The starting design is an antibody Fv modelled against a DUF1653 domain-containing protein from Gammaproteobacteria, where it sits mainly on loops. Every structure and binding outcome described here is computed rather than measured.

Target: MAIKTGFYRHYKGPFYQVLALAHHSETNEELVLYRALYGDFGLWVRPLDMFVSNVEVAGELVPRFSFVSEQAPAELPELPQLPF

Starting design: VH: EVQLVESGGGLVQPGGSLRLSCAASGFTFSDFKMNWVRQAPGKGLEWVGEIFKKLWGGTTHYAESVKGRFTISRDDSKNSLYLQMNSLKTEDTAVYYCARPSFFPSPSYSEDENKDPWGQGTTVTVSS VL: DIVMTQTPLSLSVTPGQPASISCKSSQSLIYDDDETSLNWVLQKPGQSPQRLIYEASNRDSGVPDRFSGSGSGTDFTLKISRVEAEDVGVYYCMQNLYGTTFGQGTKLEIK

Numbering is sequential along each chain. Binder residues are marked VH or VL, and unmarked residues are the target's. CDR-H2 lies against D40–L43 and the proline-rich stretch P77–P83, while VH K33, VH F103 and CDR-L3 gather around Y38–D40. In CDR-L1, VL D32, VL D33 and VL D34 form salt bridges with R46, R64 and K12, respectively.

VH F52L replaces a CDR-H2 ring that rests against D40, F41 and P80. The variant is predicted to engage the target about as strongly as the starting design, which remains the current lead. Leucine keeps F41 and P80 but loses D40, and several surrounding contacts rearrange. A large aliphatic side chain appears able to stand in for the ring.

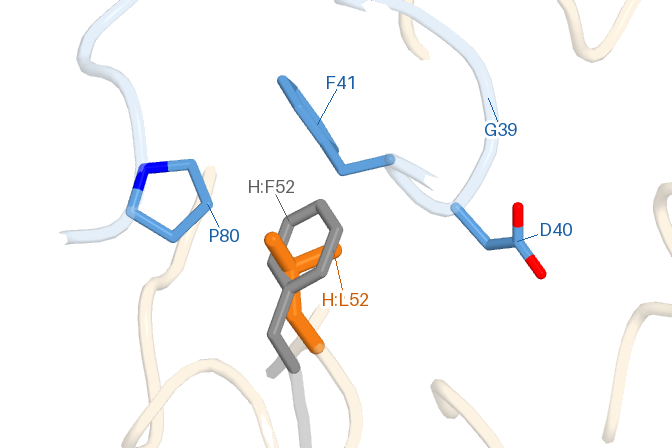
VH F52L is shown with target D40, F41 and P80, with the old side chain in gray, the new one in orange and target residues in blue. Each close-up shows one of several predicted models, with close polar atoms joined by dashes; the discussion ignores those that don't recur across predictions.

VH W56L alters a CDR-H2 tryptophan that contacts F41, G42, L43, P80 and L82 and shares a backbone hydrogen bond with Q81. The replacement enhances predicted affinity and gives the new lead. Leucine retains that bond and lies against P80 and P83. Although it reaches less of the target, its compact shape may suit the proline-rich stretch better.

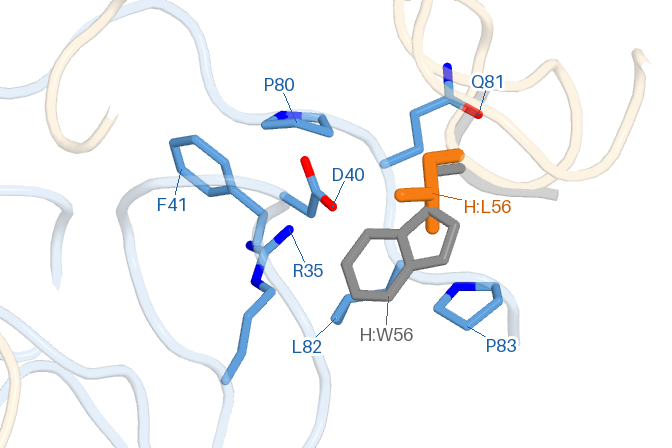
VH W56L is shown with target F41 and P80–P83.

VH F52P puts proline in place of the ring that meets D40, F41 and P80. In this binder, it sharply reduces predicted binding and is discarded. No reliable bound arrangement emerges. Proline probably gives up hydrophobic packing and may also distort CDR-H2.

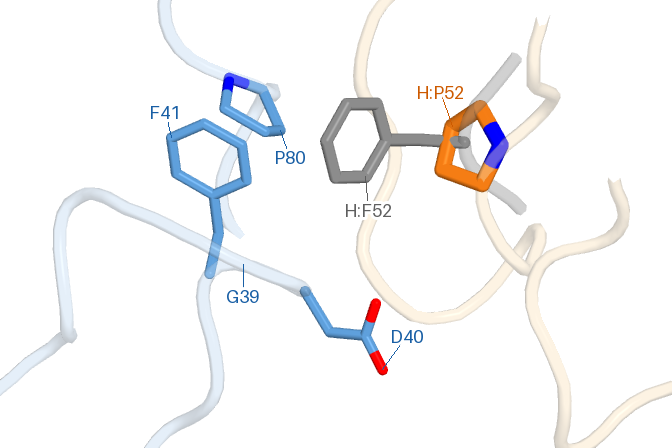
VH F52P is shown with target D40, F41 and P80.

VH G57Y adds a ring at a CDR-H2 glycine that only grazes Q81. With this replacement, the modelled interaction is severely undermined, and glycine stays. Tyrosine leans on Q81, but VH L56 loses its backbone bond to Q81 and its contact with P83, while VH T59 leaves E78. The added bulk, or the loss of glycine's flexibility, likely unseats the loop.

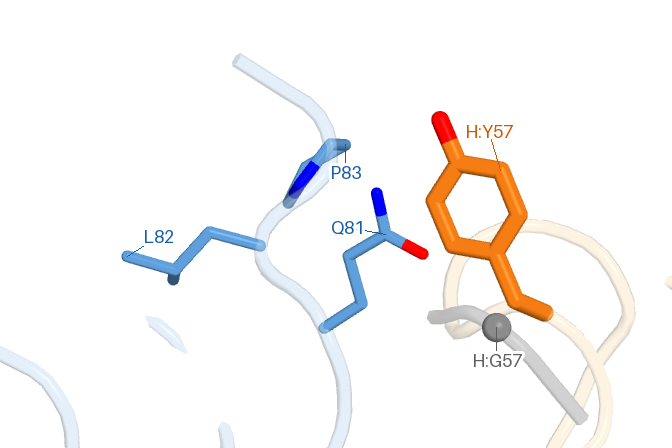
VH G57Y is shown with target Q81, L82 and P83.

VL D32R reverses the charge of the CDR-L1 residue paired with R46. Interaction with the target is expected to be essentially unaffected, and the current lead stands. The salt bridge disappears, and the new residue makes a backbone hydrogen bond to Y16, suggesting that this charge pair is dispensable.

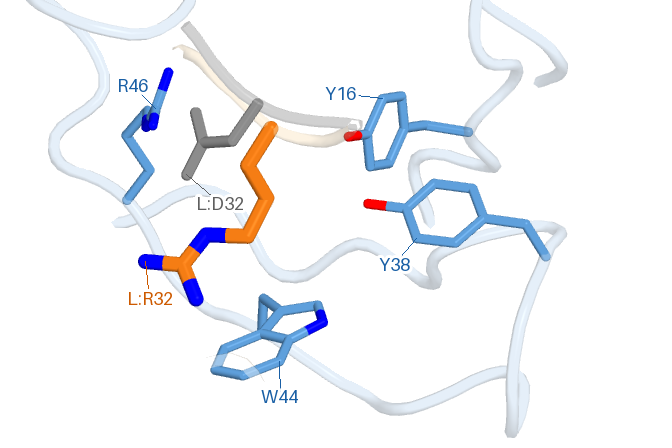
VL D32R is shown with target Y16, Y38, W44 and R46.

VH F52S places a small polar side chain where phenylalanine covers D40, F41 and P80. It is predicted to yield a much looser binder and is not retained. The complex cannot be modelled with confidence, plausibly because serine offers little nonpolar surface to F41 and P80.

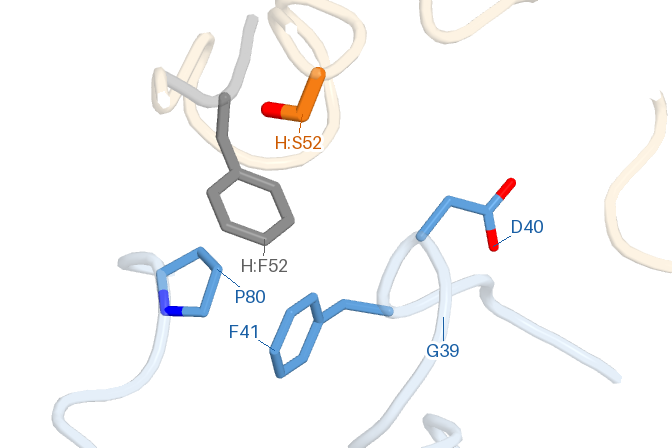
VH F52S is shown with target D40, F41 and P80.

VH L55I/G57Y is combined with VL D33Y. In the current lead, VH L55 touches P83, VH G57 skims Q81, and VL D33 pairs with R64 and hydrogen-bonds to H10 and K12. The variant is predicted to engage the target far less strongly than the current lead and is dropped. Its placement is too uncertain for contacts to be assigned. VH G57Y is damaging alone and could explain the result, so the effects of the other replacements remain unresolved.

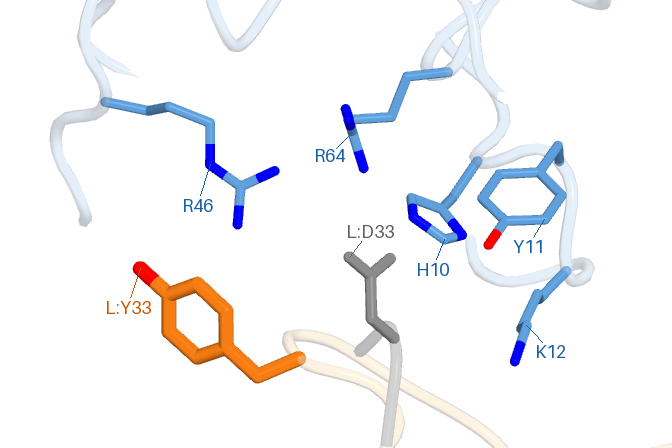
VL D33Y is shown with target H10, K12, R46 and R64.

VH G58S is combined with VL D33E/A56V. VL D33 contacts H10, K12 and R64, whereas VH G58 in CDR-H2 and VL A56 in CDR-L2 have no consistent target partner. Together the replacements enhance predicted affinity, and all three are carried forward. Glutamate preserves the polar contacts and adds packing against H10 and M50, while the other two positions stay out of steady contact. Its extra methylene may help, but no single replacement can be credited.

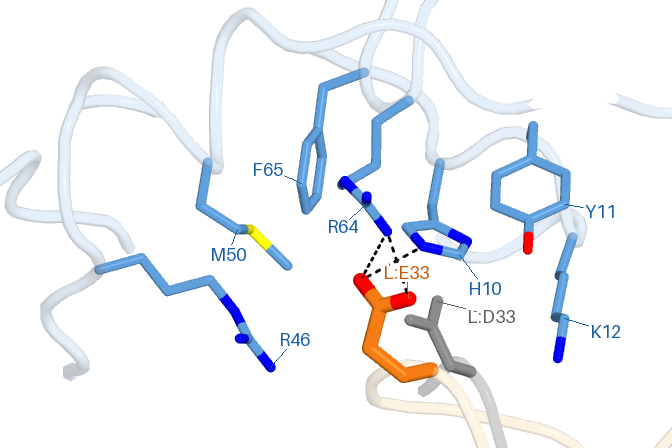
VL D33E is shown with target H10, K12, M50 and R64.

VL Y98G removes a CDR-L3 ring that lies against Y38. It greatly reduces modelled binding, so tyrosine is kept. Glycine makes no lasting contact with the target. Lost aromatic packing is the likely cause, perhaps compounded by a more flexible loop.

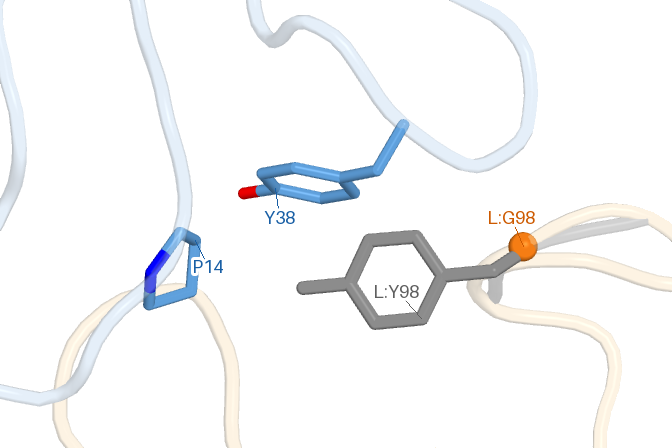
VL Y98G is shown with target P14 and Y38.

VH F103R exchanges a CDR-H3 ring that spans Y38, G39 and D40. The computed strength of the interaction is largely undisturbed, and the current lead is retained. Arginine only brushes D40, but neighbouring VH F104 now contacts G39 and forms backbone hydrogen bonds with D40, which may offset the lost packing.

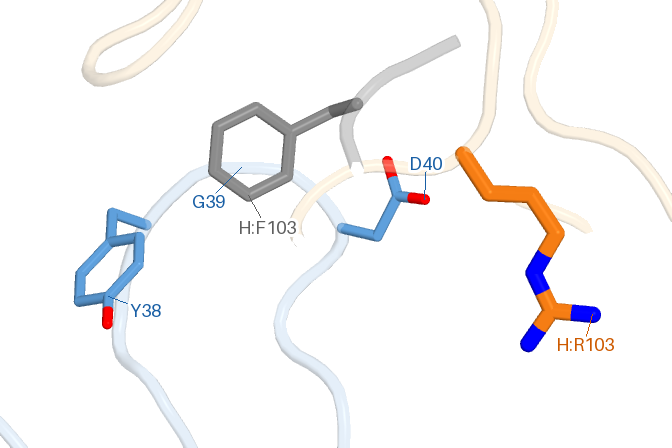
VH F103R is shown with target Y38, G39 and D40.

VL N96S shortens a CDR-L3 residue in marginal contact with G39. Under this variant, binding is expected to be about the same, and the current lead is unchanged. Serine is equally peripheral, which probably explains the tolerance. VH K33 loses its salt bridge with D40 at no evident cost.

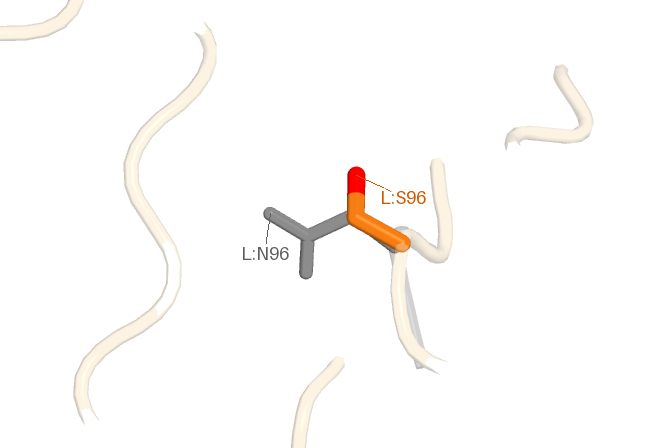
VL N96S is shown, with no target residue near enough to be drawn.

VH F104R changes a CDR-H3 residue that has no stable target contact in the current lead. It yields a binder predicted to be tighter, which becomes the new lead. Arginine reaches W44, although the salt bridge between VH K33 and D40 is lost. The gain may reflect a cation–π interaction, in which a positive group lies over an aromatic face.

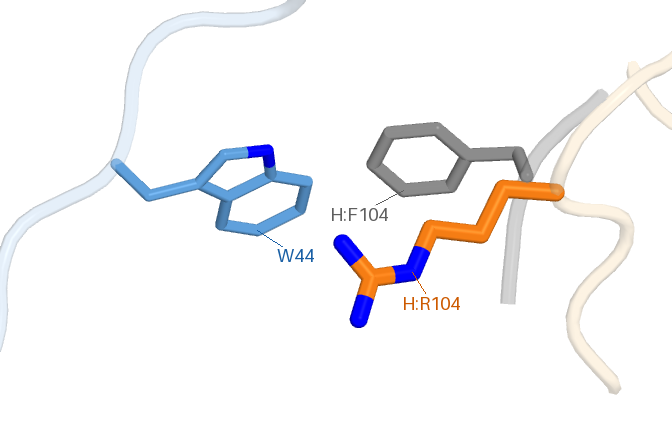
VH F104R is shown with target W44.

VH P101L is combined with VL I30D/E33D. VH P101 in CDR-H3 has no regular target partner, VL I30 in CDR-L1 lightly touches K12 and P14, and VL E33 contacts H10, K12, M50 and R64. The variant is predicted to engage the target about as strongly as the current lead and is not adopted. VL D33 gives up packing on H10 and M50 but adds a salt bridge with R46, VL D30 settles against K12, and VH L101 remains unengaged. VL Y31 gains backbone hydrogen bonds to Y16 and Y38 as VL D32 loses its own to Y16. These gains and losses may cancel.

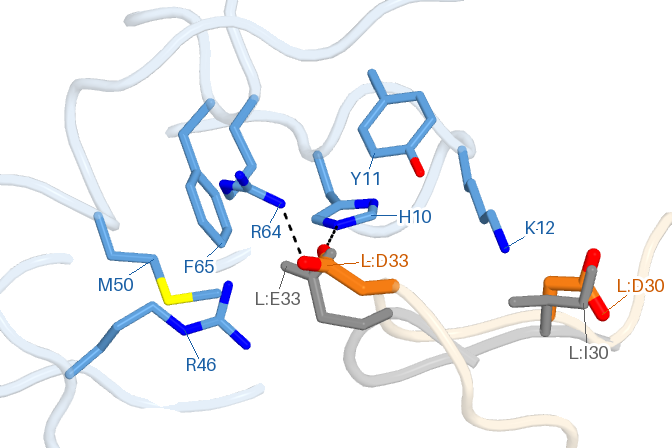
VL I30D/E33D is shown with target H10, K12, R46, M50 and R64.

VH F52V introduces a short, branched side chain at the position facing D40, F41 and P80. The replacement reduces predicted affinity and is set aside. Valine reaches only P80, and framework residue VH H61 loses P77, although VL E33 gains contact with R46. Unlike leucine, valine seems too short to bridge F41 and P80.

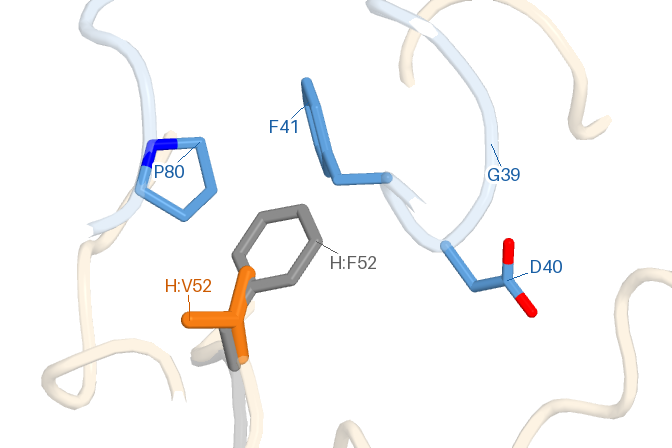
VH F52V is shown with target D40, F41 and P80.

VH F52P/L56I/R104N replaces the phenylalanine on D40, F41 and P80, the leucine along P80, Q81 and P83, and the arginine on W44. The combination strongly reduces predicted binding, and the current lead stands. No dependable model of the complex results. VH F52P has a similar effect alone and may be sufficient, so the other two replacements cannot be judged.

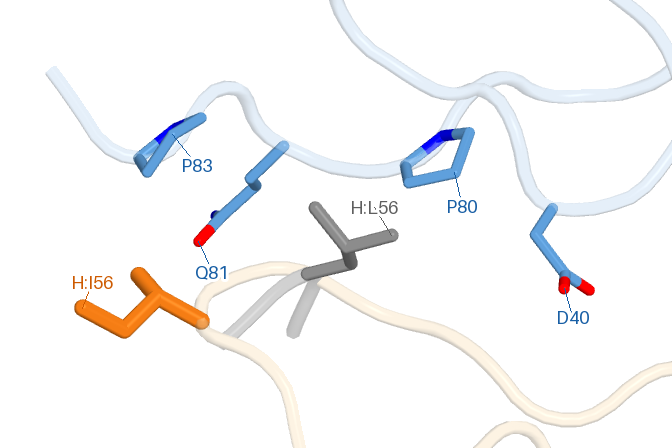
VH L56I is shown with target D40, P80, Q81 and P83.

VH R104P exchanges the arginine lying against W44 for proline. The modelled interaction is undermined, and arginine is kept. Proline has no persistent target contact, and VL E33 loses M50. Like phenylalanine here, proline does not engage W44, supporting the inference that this contact underlies arginine's advantage.

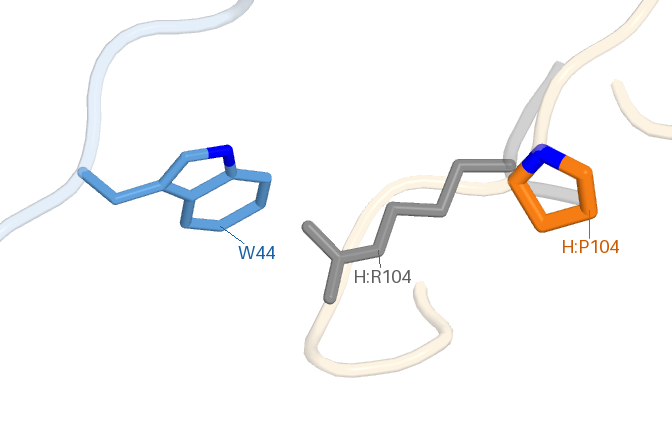
VH R104P is shown with target W44.

The best design in the series carries VH W56L/G58S/F104R and VL D33E/A56V. It is predicted to bind far better than the starting design, and its interface is modelled with confidence.

Final design: VH: EVQLVESGGGLVQPGGSLRLSCAASGFTFSDFKMNWVRQAPGKGLEWVGEIFKKLLGSTTHYAESVKGRFTISRDDSKNSLYLQMNSLKTEDTAVYYCARPSFRPSPSYSEDENKDPWGQGTTVTVSS VL: DIVMTQTPLSLSVTPGQPASISCKSSQSLIYDEDETSLNWVLQKPGQSPQRLIYEVSNRDSGVPDRFSGSGSGTDFTLKISRVEAEDVGVYYCMQNLYGTTFGQGTKLEIK

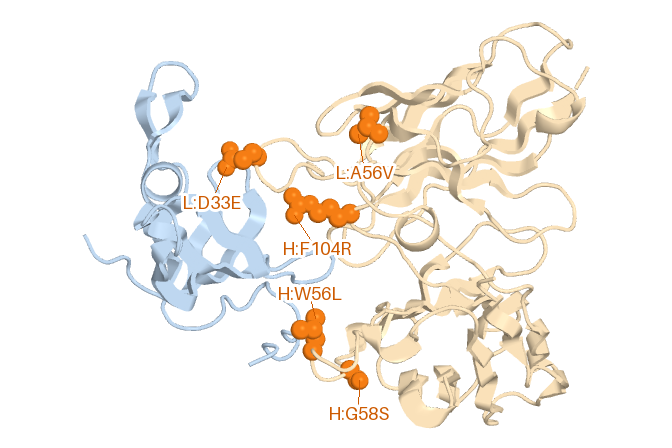
The whole final complex is shown with the target in pale blue, the binder in pale orange and side chains that differ from the start as orange spheres.

Against this target, the predictions favor a large hydrophobic residue at VH 52, phenylalanine or leucine, that bridges F41 and P80. Along P80–P83, they favor leucine over tryptophan at VH 56, with glycine at VH 57 and the backbone bond to Q81 intact. The target's aromatic residues are best met by tyrosine at VL 98, against Y38, and arginine at VH 104, against W44. An acidic residue at VL 33 suits H10 and R64, though no variant isolates an advantage of glutamate over aspartate.

VL 32, VL 96 and VH 103 tolerate the replacements tried, and the salt bridges to D40 and R46 appear individually expendable. The predictions argue against a small side chain or proline at VH 52, a bulky ring at VH 57, proline at VH 104 and removal of the ring at VL 98.